Replacements in a minibinder against a Hymenobacter DUF3828 protein

Our target was a DUF3828 domain-containing protein from Hymenobacter.

Target sequence: MKRLTYLLAVAGALGGCQKNTTEPSEDTAALHDRFHGQYSIVSATADRAVDLNRDGRASTDLLTEIPDLGLNQSRLLVLIRDNGLKWFEDSWPQPIIARNWNYSSPDSVMLNGYLYSPMPRDFTFDKNVTSLLVEPGPADKADGGRRAAPEKVTIEGDGQLRVVTLRLLYIGRSWQFVRIVTVYKRFTSTT

Starting binder: MSEKEKVLSRLKKFQKFKEEMEELLEELMEEAKKKGNKDAIELVETMRGNLKQFAEAVEKHGLAASESFEEEFNALKEFLKFYIRQYLKLR

Modelled complex:
């Protein structure tokens, strides 16, 4: 069928950089049991106080500043396939800042909601299974660094994931980079 | 091009992409179900969900009028390409 040929054309444009991501001696079944699933945000702490909910009070607590951050749409997926492929896929909310057509001022922009597009990335575990080594993903160039790959992903003693990221937030009237520490907890072992 | 014309062009471009992608995803779903391939079914559902959420941002939240539309649309295309490559490995 024409669509299967189209599939190959669409996928083949990016297929040339595949790596062998499987390490020797890795126990994929055990890693699947420990880590595969969906994770929700326990905390998200900015490296400086921001006022994103526009209540006049800046805070480092992003669950307060971005209430929708606690919704399931902002979940993290950790996928571990039988064939050894592993994905780290976060859906960090991106503010939709759009012009208000009814205003004459070029500075008339509004927050119209959030987009929760996923950013899937390949990852590997380090040797001692103390961290996830998350690679830049296929969309990172197109995204312009707004949702860059995590700088660090650490496995906490209780299995929660501590994720350090640089994120572009709309603060006041400008886009600003903020370093964020997000802690994730698995709430289901299915994806 | 005026701002209004730019937004209308973006809406038209996205709608065409959405229609083509929905047709493709239906074909993949039929194949995955016929083969009983649970991982492939899950992957097609993920692609459908991502497309639906982006469509809601366009239709209900003014994404086509945002300065970040082109980056977000290009990122969507790259996410879907990634998932399609995974589907081909699973089929």
């Amino acid at each position: 069928m024409k669509r299967l040929t189209y599939l190959l054309a669409v996928a083949g444009a990016l297929g040339g950089c595949q790596k062998n991501t499987t390490e020797p001696s890795e126990d994929t079944a055990a890693l699947h049991d420990r880590f595969h699933g969906q994770y929700s945000i326990v905390s998200a702490t900015a490296d400086r106080a921001v006022d994103l909910n526009r209540d006049g009070r800046a805070s480092t607590d992003l669950l307060t500043e971005i209430p929708d951050l606690g919704l399931n749409q902002s979940r993290l997926l950790v996928l571990i396939r039988d064939n050894g492929l592993k994905w780290f896929e976060d859906s960090w909310p991106q503010p939709i800042i759009a012009r208000n057509w009814n205003y004459s001022s070029p500075d008339s922009v509004m927050l119209n909601g959030y987009l929760y597009s996923p950013m899937p990335r390949d990852f590997t575990f380090d040797k001692n299974v103390t961290s996830l080594l998350v690679e830049p993903g296929p969309a990172d160039k197109a995204d312009g660094g707004r949702r860059a790959a995590p700088e660090k992903v650490t496995i906490e003693g209780d299995g929660q994931l501590r994720v350090v990221t640089l994120r572009l937030l709309y603060i006041g009237r400008s886009w600003q980079f903020v370093r964020i520490v997000t802690v994730y907890k698995r709430f289901t072992s299915t994806t | 091009m005026s701002e209004k014309e730019k937004v209308l062009s973006r809406l038209k471009k996205f709608q065409k992409f959405k229609e083509e992608m929905e047709e493709l995803l239906e074909e993949l779903m039929e194949e995955a179900k016929k083969k009983g391939n649970k991982d492939a079914i899950e992957l097609v559902e993920t692609m459908r969900g991502n497309l639906k959420q982006f469509a809601e941002a366009v239709e209900k939240h003014g994404l086509a009028a945002s300065e970040s539309f082109e980056e977000e649309f290009n990122a969507l295309k790259e996410f879907l390409k990634f998932y399609i490559r995974q589907y081909l490995k699973l089929r």

Every structure and binding change here was computed, and none was measured.

1. Binding with p.Glu23Ser/p.Leu28Tyr was predicted to hold. Both positions lay in the binder's first helix, and neither made steady contact with the target before or after, which probably explains the tolerance. We kept the starting binder as the parent sequence.

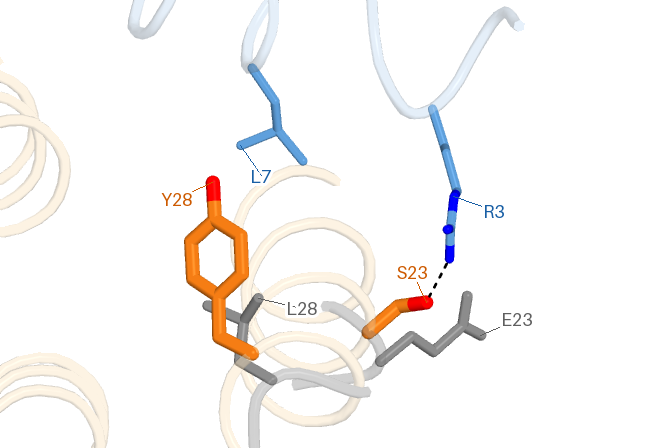
Here are p.Glu23Ser/p.Leu28Tyr and target Arg3 and Leu7, with old side chains gray, new ones orange and target residues blue. These views use one predicted model apiece and draw its polar contacts as dashes; the text goes by what most predictions agree on, which may be fewer bonds.

2. The p.Glu71Asp/p.Glu72His candidate was expected to bind more tightly than the parent sequence. In the third helix, Glu72 had formed salt bridges with target Arg146 and Arg147, but sat near the like charge of Asp143. His72 kept the packing on Leu115, added Gln94 and hydrogen-bonded to Arg147. Asp71 packed on target Asp143, where Glu71 had only grazed the surface. Relief of repulsion may have helped, though neither replacement was isolated. Both were carried forward.

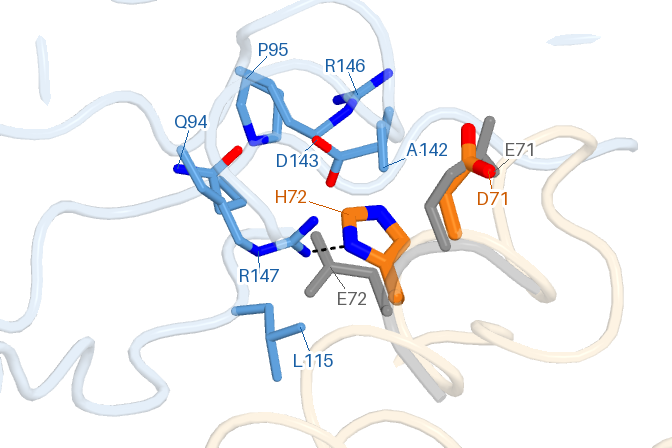
This is p.Glu71Asp/p.Glu72His with target Gln94, Leu115, Asp143, Arg146 and Arg147.

3. Swapped into the parent sequence, p.Asp71Asn/p.Tyr83Lys impaired predicted binding. Asn71 left target Asp143 to pack on Arg146 and hydrogen-bond to the Ala142 backbone. Farther along the third helix, Tyr83 had hydrogen-bonded to target Glu89 and packed against it and Pro120. Lys83 offered only a salt bridge to Glu89, perhaps a poor exchange for a ring lying against proline.

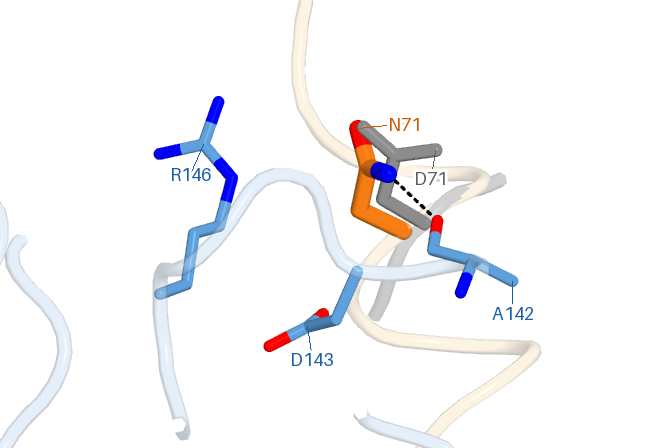
We see p.Asp71Asn beside target Ala142, Asp143 and Arg146.

4. Binding with p.Val7Leu/p.Phe54Glu worsened in the prediction. Val7, in the first helix, had packed on target Trp101, which leucine hardly reached. In the second helix, Glu54 still met target Leu115 and gained a hydrogen bond to Ser117, but it put a charge where an aromatic ring had covered a hydrophobic side chain. Either replacement could have been costly.

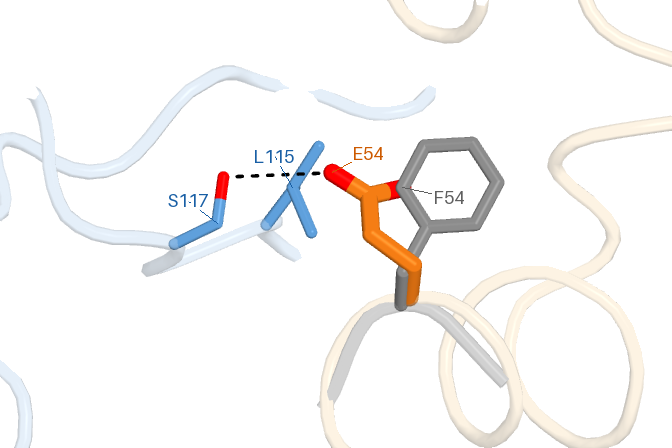
Here p.Phe54Glu appears with target Leu115 and Ser117.

5. The p.Asp39Asn/p.Phe79Arg candidate was predicted to bind about as well as the parent sequence. In the second helix, Asn39 replaced a salt bridge to target Arg81 with a hydrogen bond. In the third, Arg79 preserved phenylalanine's packing on target Met119 and Pro120 and hydrogen-bonded to Ser117 and the Pro118 backbone. Its charge lay near Arg147, however, so gains and costs may have cancelled. We kept the parent sequence.

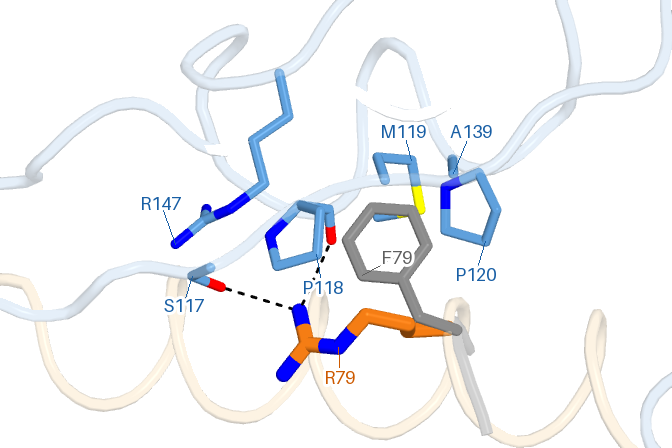
This shows p.Phe79Arg with target Ser117 through Pro120, Ala139 and Arg147.

6. Introducing p.Arg85Leu/p.Leu90Ala left modelled binding about the same. Near the end of the third helix, Arg85 had only brushed target Ala11 and Leu14, while Leu90 had packed on the target's Leu85. Neither new side chain made steady contact, suggesting that those contacts contributed little. Neither was retained.

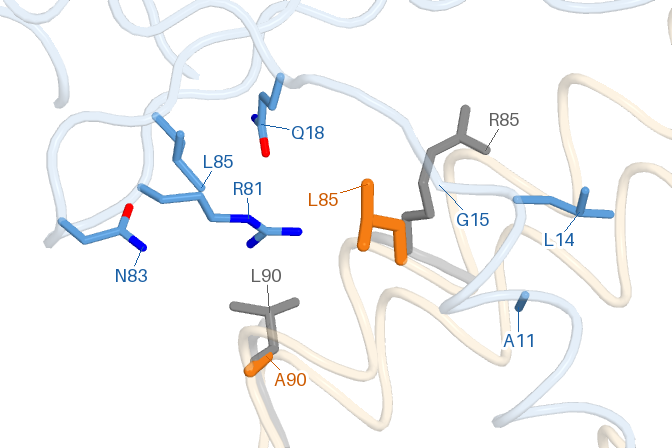
Here is p.Arg85Leu/p.Leu90Ala with target residues including Ala11, Leu14 and Leu85.

7. Binding with p.Thr46Lys/p.Gly62Ser was predicted to hold. In the second helix, Thr46 had skimmed target Glu89, and the longer lysine reached Thr191. In the following loop, Ser62 stayed as loosely in touch with target Ile96, Ala98 and Asn112 as glycine had been. Both positions seemed peripheral, and the parent sequence stayed.

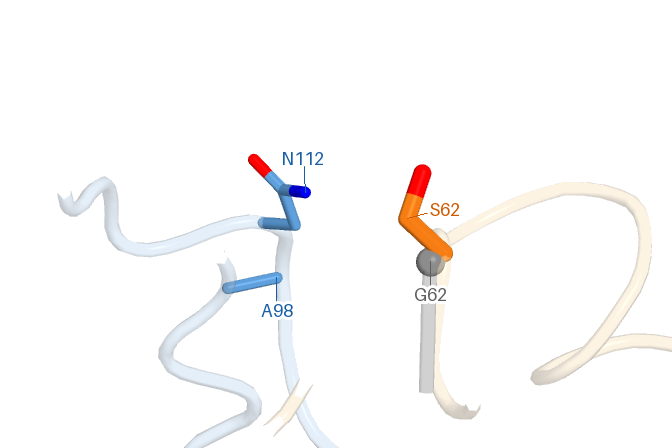
We see p.Gly62Ser near target Ala98 and Asn112.

8. The p.Glu27Ile/p.Leu90Phe candidate was expected to bind much like the parent sequence. Ile27, in the first helix, lost glutamate's contact with target Met1, while Phe90 packed on target Arg81 instead of Leu85. Extra hydrophobic bulk at these edges brought no evident benefit, and we left it behind.

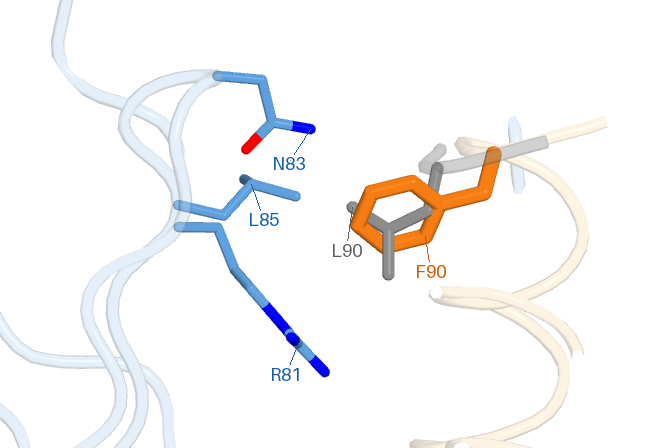
This is p.Leu90Phe with target Arg81, Asn83 and Leu85.

9. Placed in the parent sequence, p.His72Glu/p.Tyr83Lys weakened predicted binding. Glu72 kept the packing on target Gln94 and Leu115 and formed a salt bridge with Arg147, but again approached the negative Asp143. Lys83 once more paired with target Glu89 without packing on Pro120. Both candidates carrying that lysine had fallen back, casting suspicion on the loss of tyrosine, although it never changed alone.

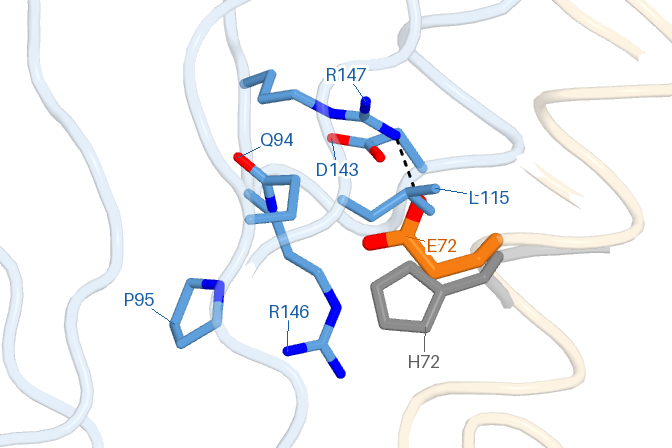
Here p.His72Glu appears with target Gln94, Leu115, Asp143 and Arg147.

10. Binding with p.Asn50Phe/p.Gln86Val was predicted to improve. In the second helix, Asn50 had packed only on target Pro118, whereas phenylalanine spread across Leu115, Ser117 and Pro118. In the third, Val86 packed on target Trp87, as glutamine had. Each put a nonpolar side chain against a largely nonpolar surface, a plausible reason for their joint gain. This candidate became the parent sequence.

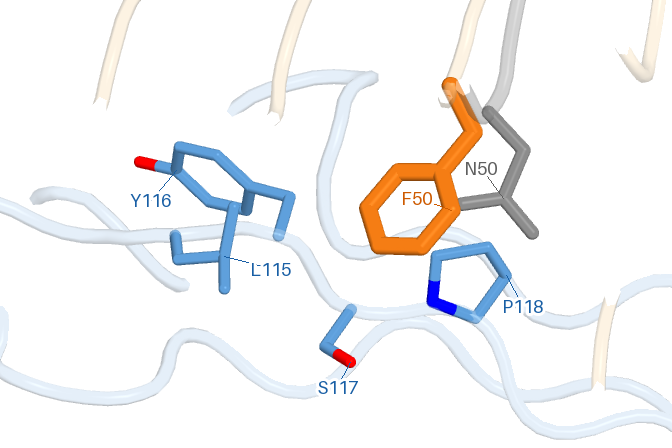
This shows p.Asn50Phe with target Leu115, Tyr116, Ser117 and Pro118.

11. The p.Glu20Gln/p.Phe82Tyr candidate was expected to bind far less tightly than the parent sequence. Glu20, in the first helix, had merely grazed target Arg3, and glutamine made no steady contact. Phe82, in the third, had nestled among target Trp87, Pro120, Arg121 and Asp122. Tyr82 hydrogen-bonded to Trp87 and packed on it and Pro138, leaving the others as the binder shifted position. The likelier explanation was that this site could not accommodate the hydroxyl.

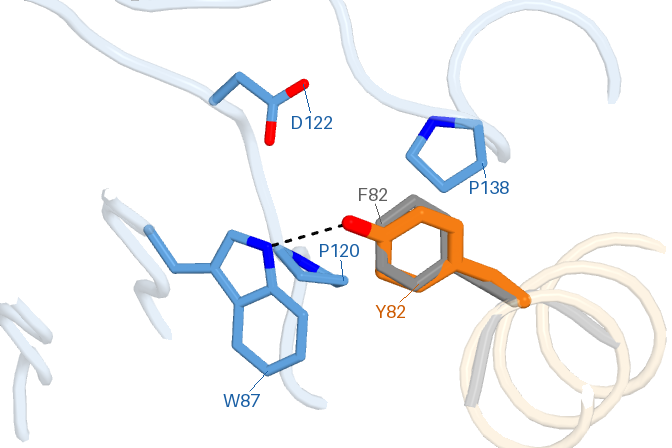
We see p.Phe82Tyr with target Trp87, Pro120, Asp122 and Pro138, the old binder overlaid on the new pose.

12. Swapped into the parent sequence, p.Glu67Tyr/p.Lys89Ile severely impaired predicted binding. Glu67, in the loop before the third helix, had hydrogen-bonded to target Trp175, and Lys89, near that helix's end, had packed on target Leu85. The candidate could not be placed reliably on the target, so there were no new contacts to explain the loss.

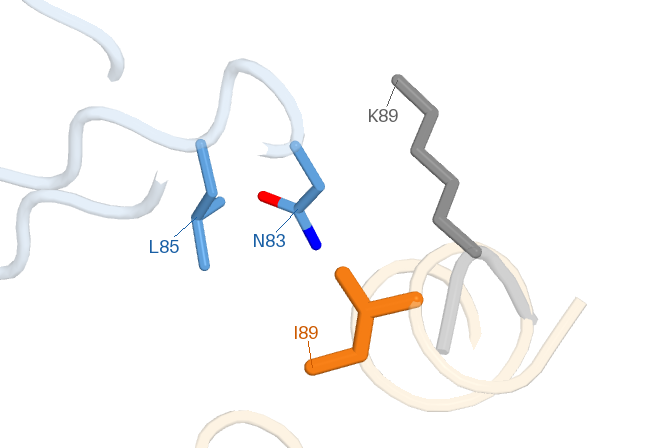
Here is p.Lys89Ile with target Asn83 and Leu85.

13. Binding with p.Glu27Lys/p.Phe50Tyr held in the prediction. Lys27 gave up glutamate's salt bridge to target Arg3. Tyr50 lost target Leu115, but still covered Ser117 and Pro118 and hydrogen-bonded to Ser117. An added hydroxyl seemed tolerable here, perhaps because it found a partner while the ring stayed on the proline. The parent sequence kept Glu27 and Phe50.

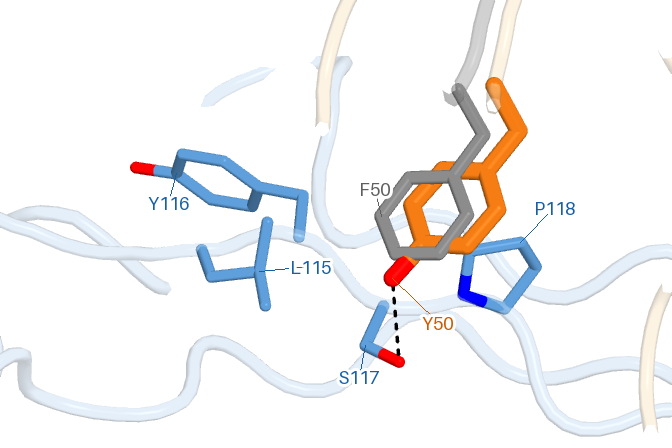
This is p.Phe50Tyr beside target Leu115 through Pro118.

14. The p.Leu43Met/p.Leu63Glu candidate was predicted to bind less tightly than the parent sequence. Met43, in the second helix, packed on target Trp87 just as leucine had. In the loop, Glu63 lost leucine's contact with target Ile96. A carboxylate is a poor partner for isoleucine, making this the more obvious suspect, though methionine could also have contributed.

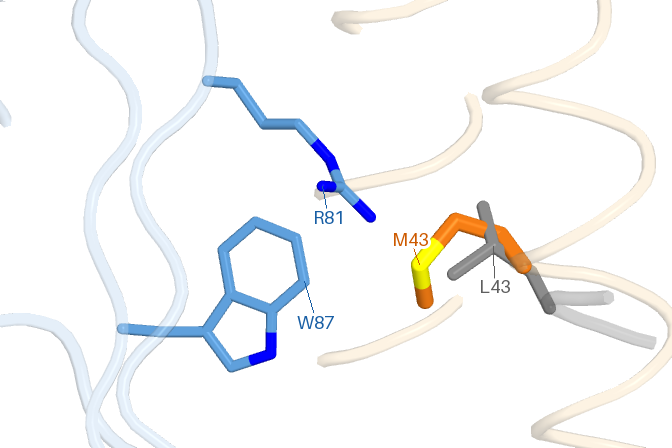
Here p.Leu43Met appears with target Arg81 and Trp87.

15. Introducing p.His61Asn/p.Gly62Met sharply reduced modelled binding. At the end of the second helix, Asn61 kept histidine's packing on target Ile96 and its hydrogen bond to the Asn112 backbone, but lost the one made by its own backbone. Met62, like glycine, only brushed the target. Nearby, binder Ala65 lost its backbone pairing with target Arg99. The loop may have been disturbed, but these modest changes did not fully explain so large a drop.

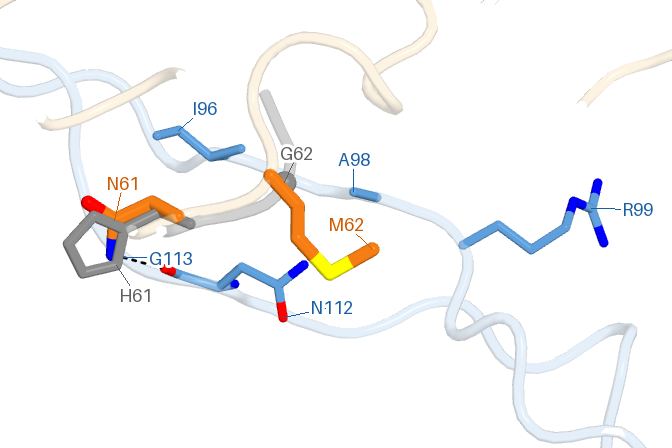
This shows p.His61Asn/p.Gly62Met with target Ile96, Ala98, Arg99, Asn112 and Gly113.

16. Binding with p.His72Glu/p.Lys81Glu was predicted to hold. Glu72 retained the packing on target Gln94 and Leu115, with a hydrogen bond to Ser117 and a salt bridge to Arg147. Glu81, also in the third helix, lost lysine's contact with target Leu14. We kept the parent sequence, but histidine now looked dispensable, which strengthened the suspicion of Lys83 in candidate 9.

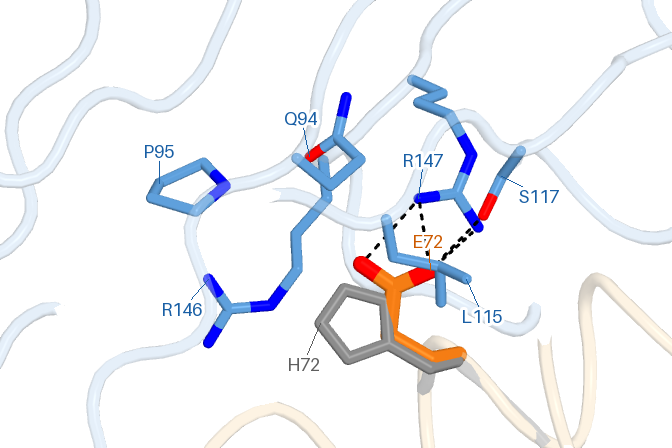
We see p.His72Glu among target Gln94, Leu115, Ser117 and Arg147.

17. The p.Ala40Gly/p.Asp71Ser candidate was expected to bind about as well as the parent sequence. Position 40, in the second helix, made no steady target contact either way. Ser71 traded aspartate's salt bridge with target Arg146 for hydrogen bonds to Asp143, Arg146 and Arg147. A hydroxyl can both donate and accept, which may have suited this patch of mixed charge. The parent sequence was unchanged.

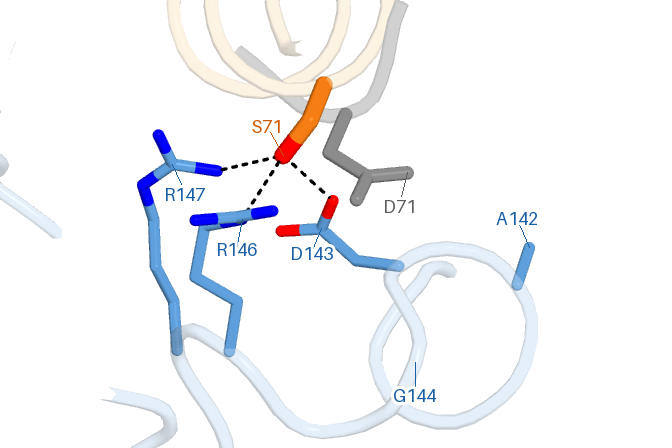
Here is p.Asp71Ser with target residues including Asp143, Arg146 and Arg147.

18. Swapped into the parent sequence, p.His72Glu/p.Leu90Val made little difference to predicted binding. Val90, like leucine, only skimmed the target near Asn83. Glu72 again packed on target Gln94 and Leu115 and paired with Ser117 and Arg147, this time despite the nearby Asp143. Avoiding that repulsion was therefore, at most, a partial explanation for candidate 2. Neither replacement was kept.

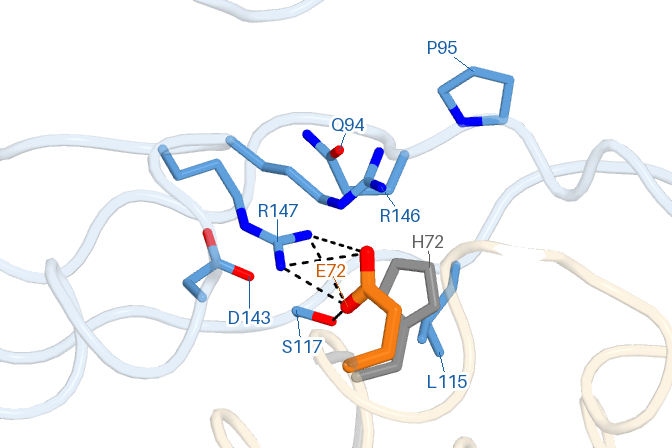
This is p.His72Glu with target Gln94, Leu115, Ser117, Asp143 and Arg147.

The best design was candidate 10, carrying p.Asn50Phe/p.Glu71Asp/p.His72 in place of the starting residues together with p.Gln86Val. It had a confidently modelled interface and was predicted to bind far better than the starting binder.

Final binder: MSEKEKVLSRLKKFQKFKEEMEELLEELMEEAKKKGNKDAIELVETMRGFLKQFAEAVEKHGLAASESFEDHFNALKEFLKFYIRVYLKLR

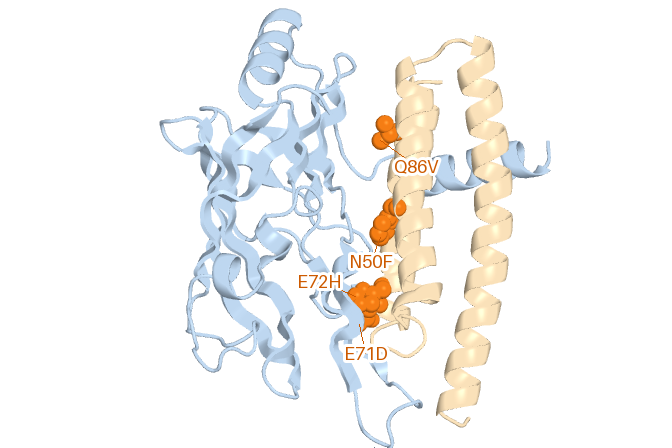
The whole final complex has the target in pale blue, the binder in pale orange and the side chains that differ from the start as orange spheres.

So what did this target want? Remembering that replacements always came in pairs, the predictions favored nonpolar cover on its exposed hydrophobic surfaces. That meant an aromatic ring at binder position 50 over target Pro118, Phe54 against Leu115, and Leu43 and Val86 against Trp87. They favored Phe82 between target Trp87 and Pro120, and Tyr83 packing there while hydrogen-bonding to Glu89. Around the loop they favored keeping His61, a small residue at 62, Leu63 on target Ile96 and Glu67 by Trp175.

Facing the target's charged Asp143, Arg146 and Arg147, the predictions favored short polar side chains at 71, aspartate or serine, and accepted histidine or glutamate at 72. Binder positions 23, 27 and 90 were permissive. They argued against charges at 54, 63 and 83 and a hydroxyl at 82, and for caution in changing Val7 or Lys89. Above all, a new hydrogen bond or salt bridge seemed a poor trade when it cost well-fitted hydrophobic packing.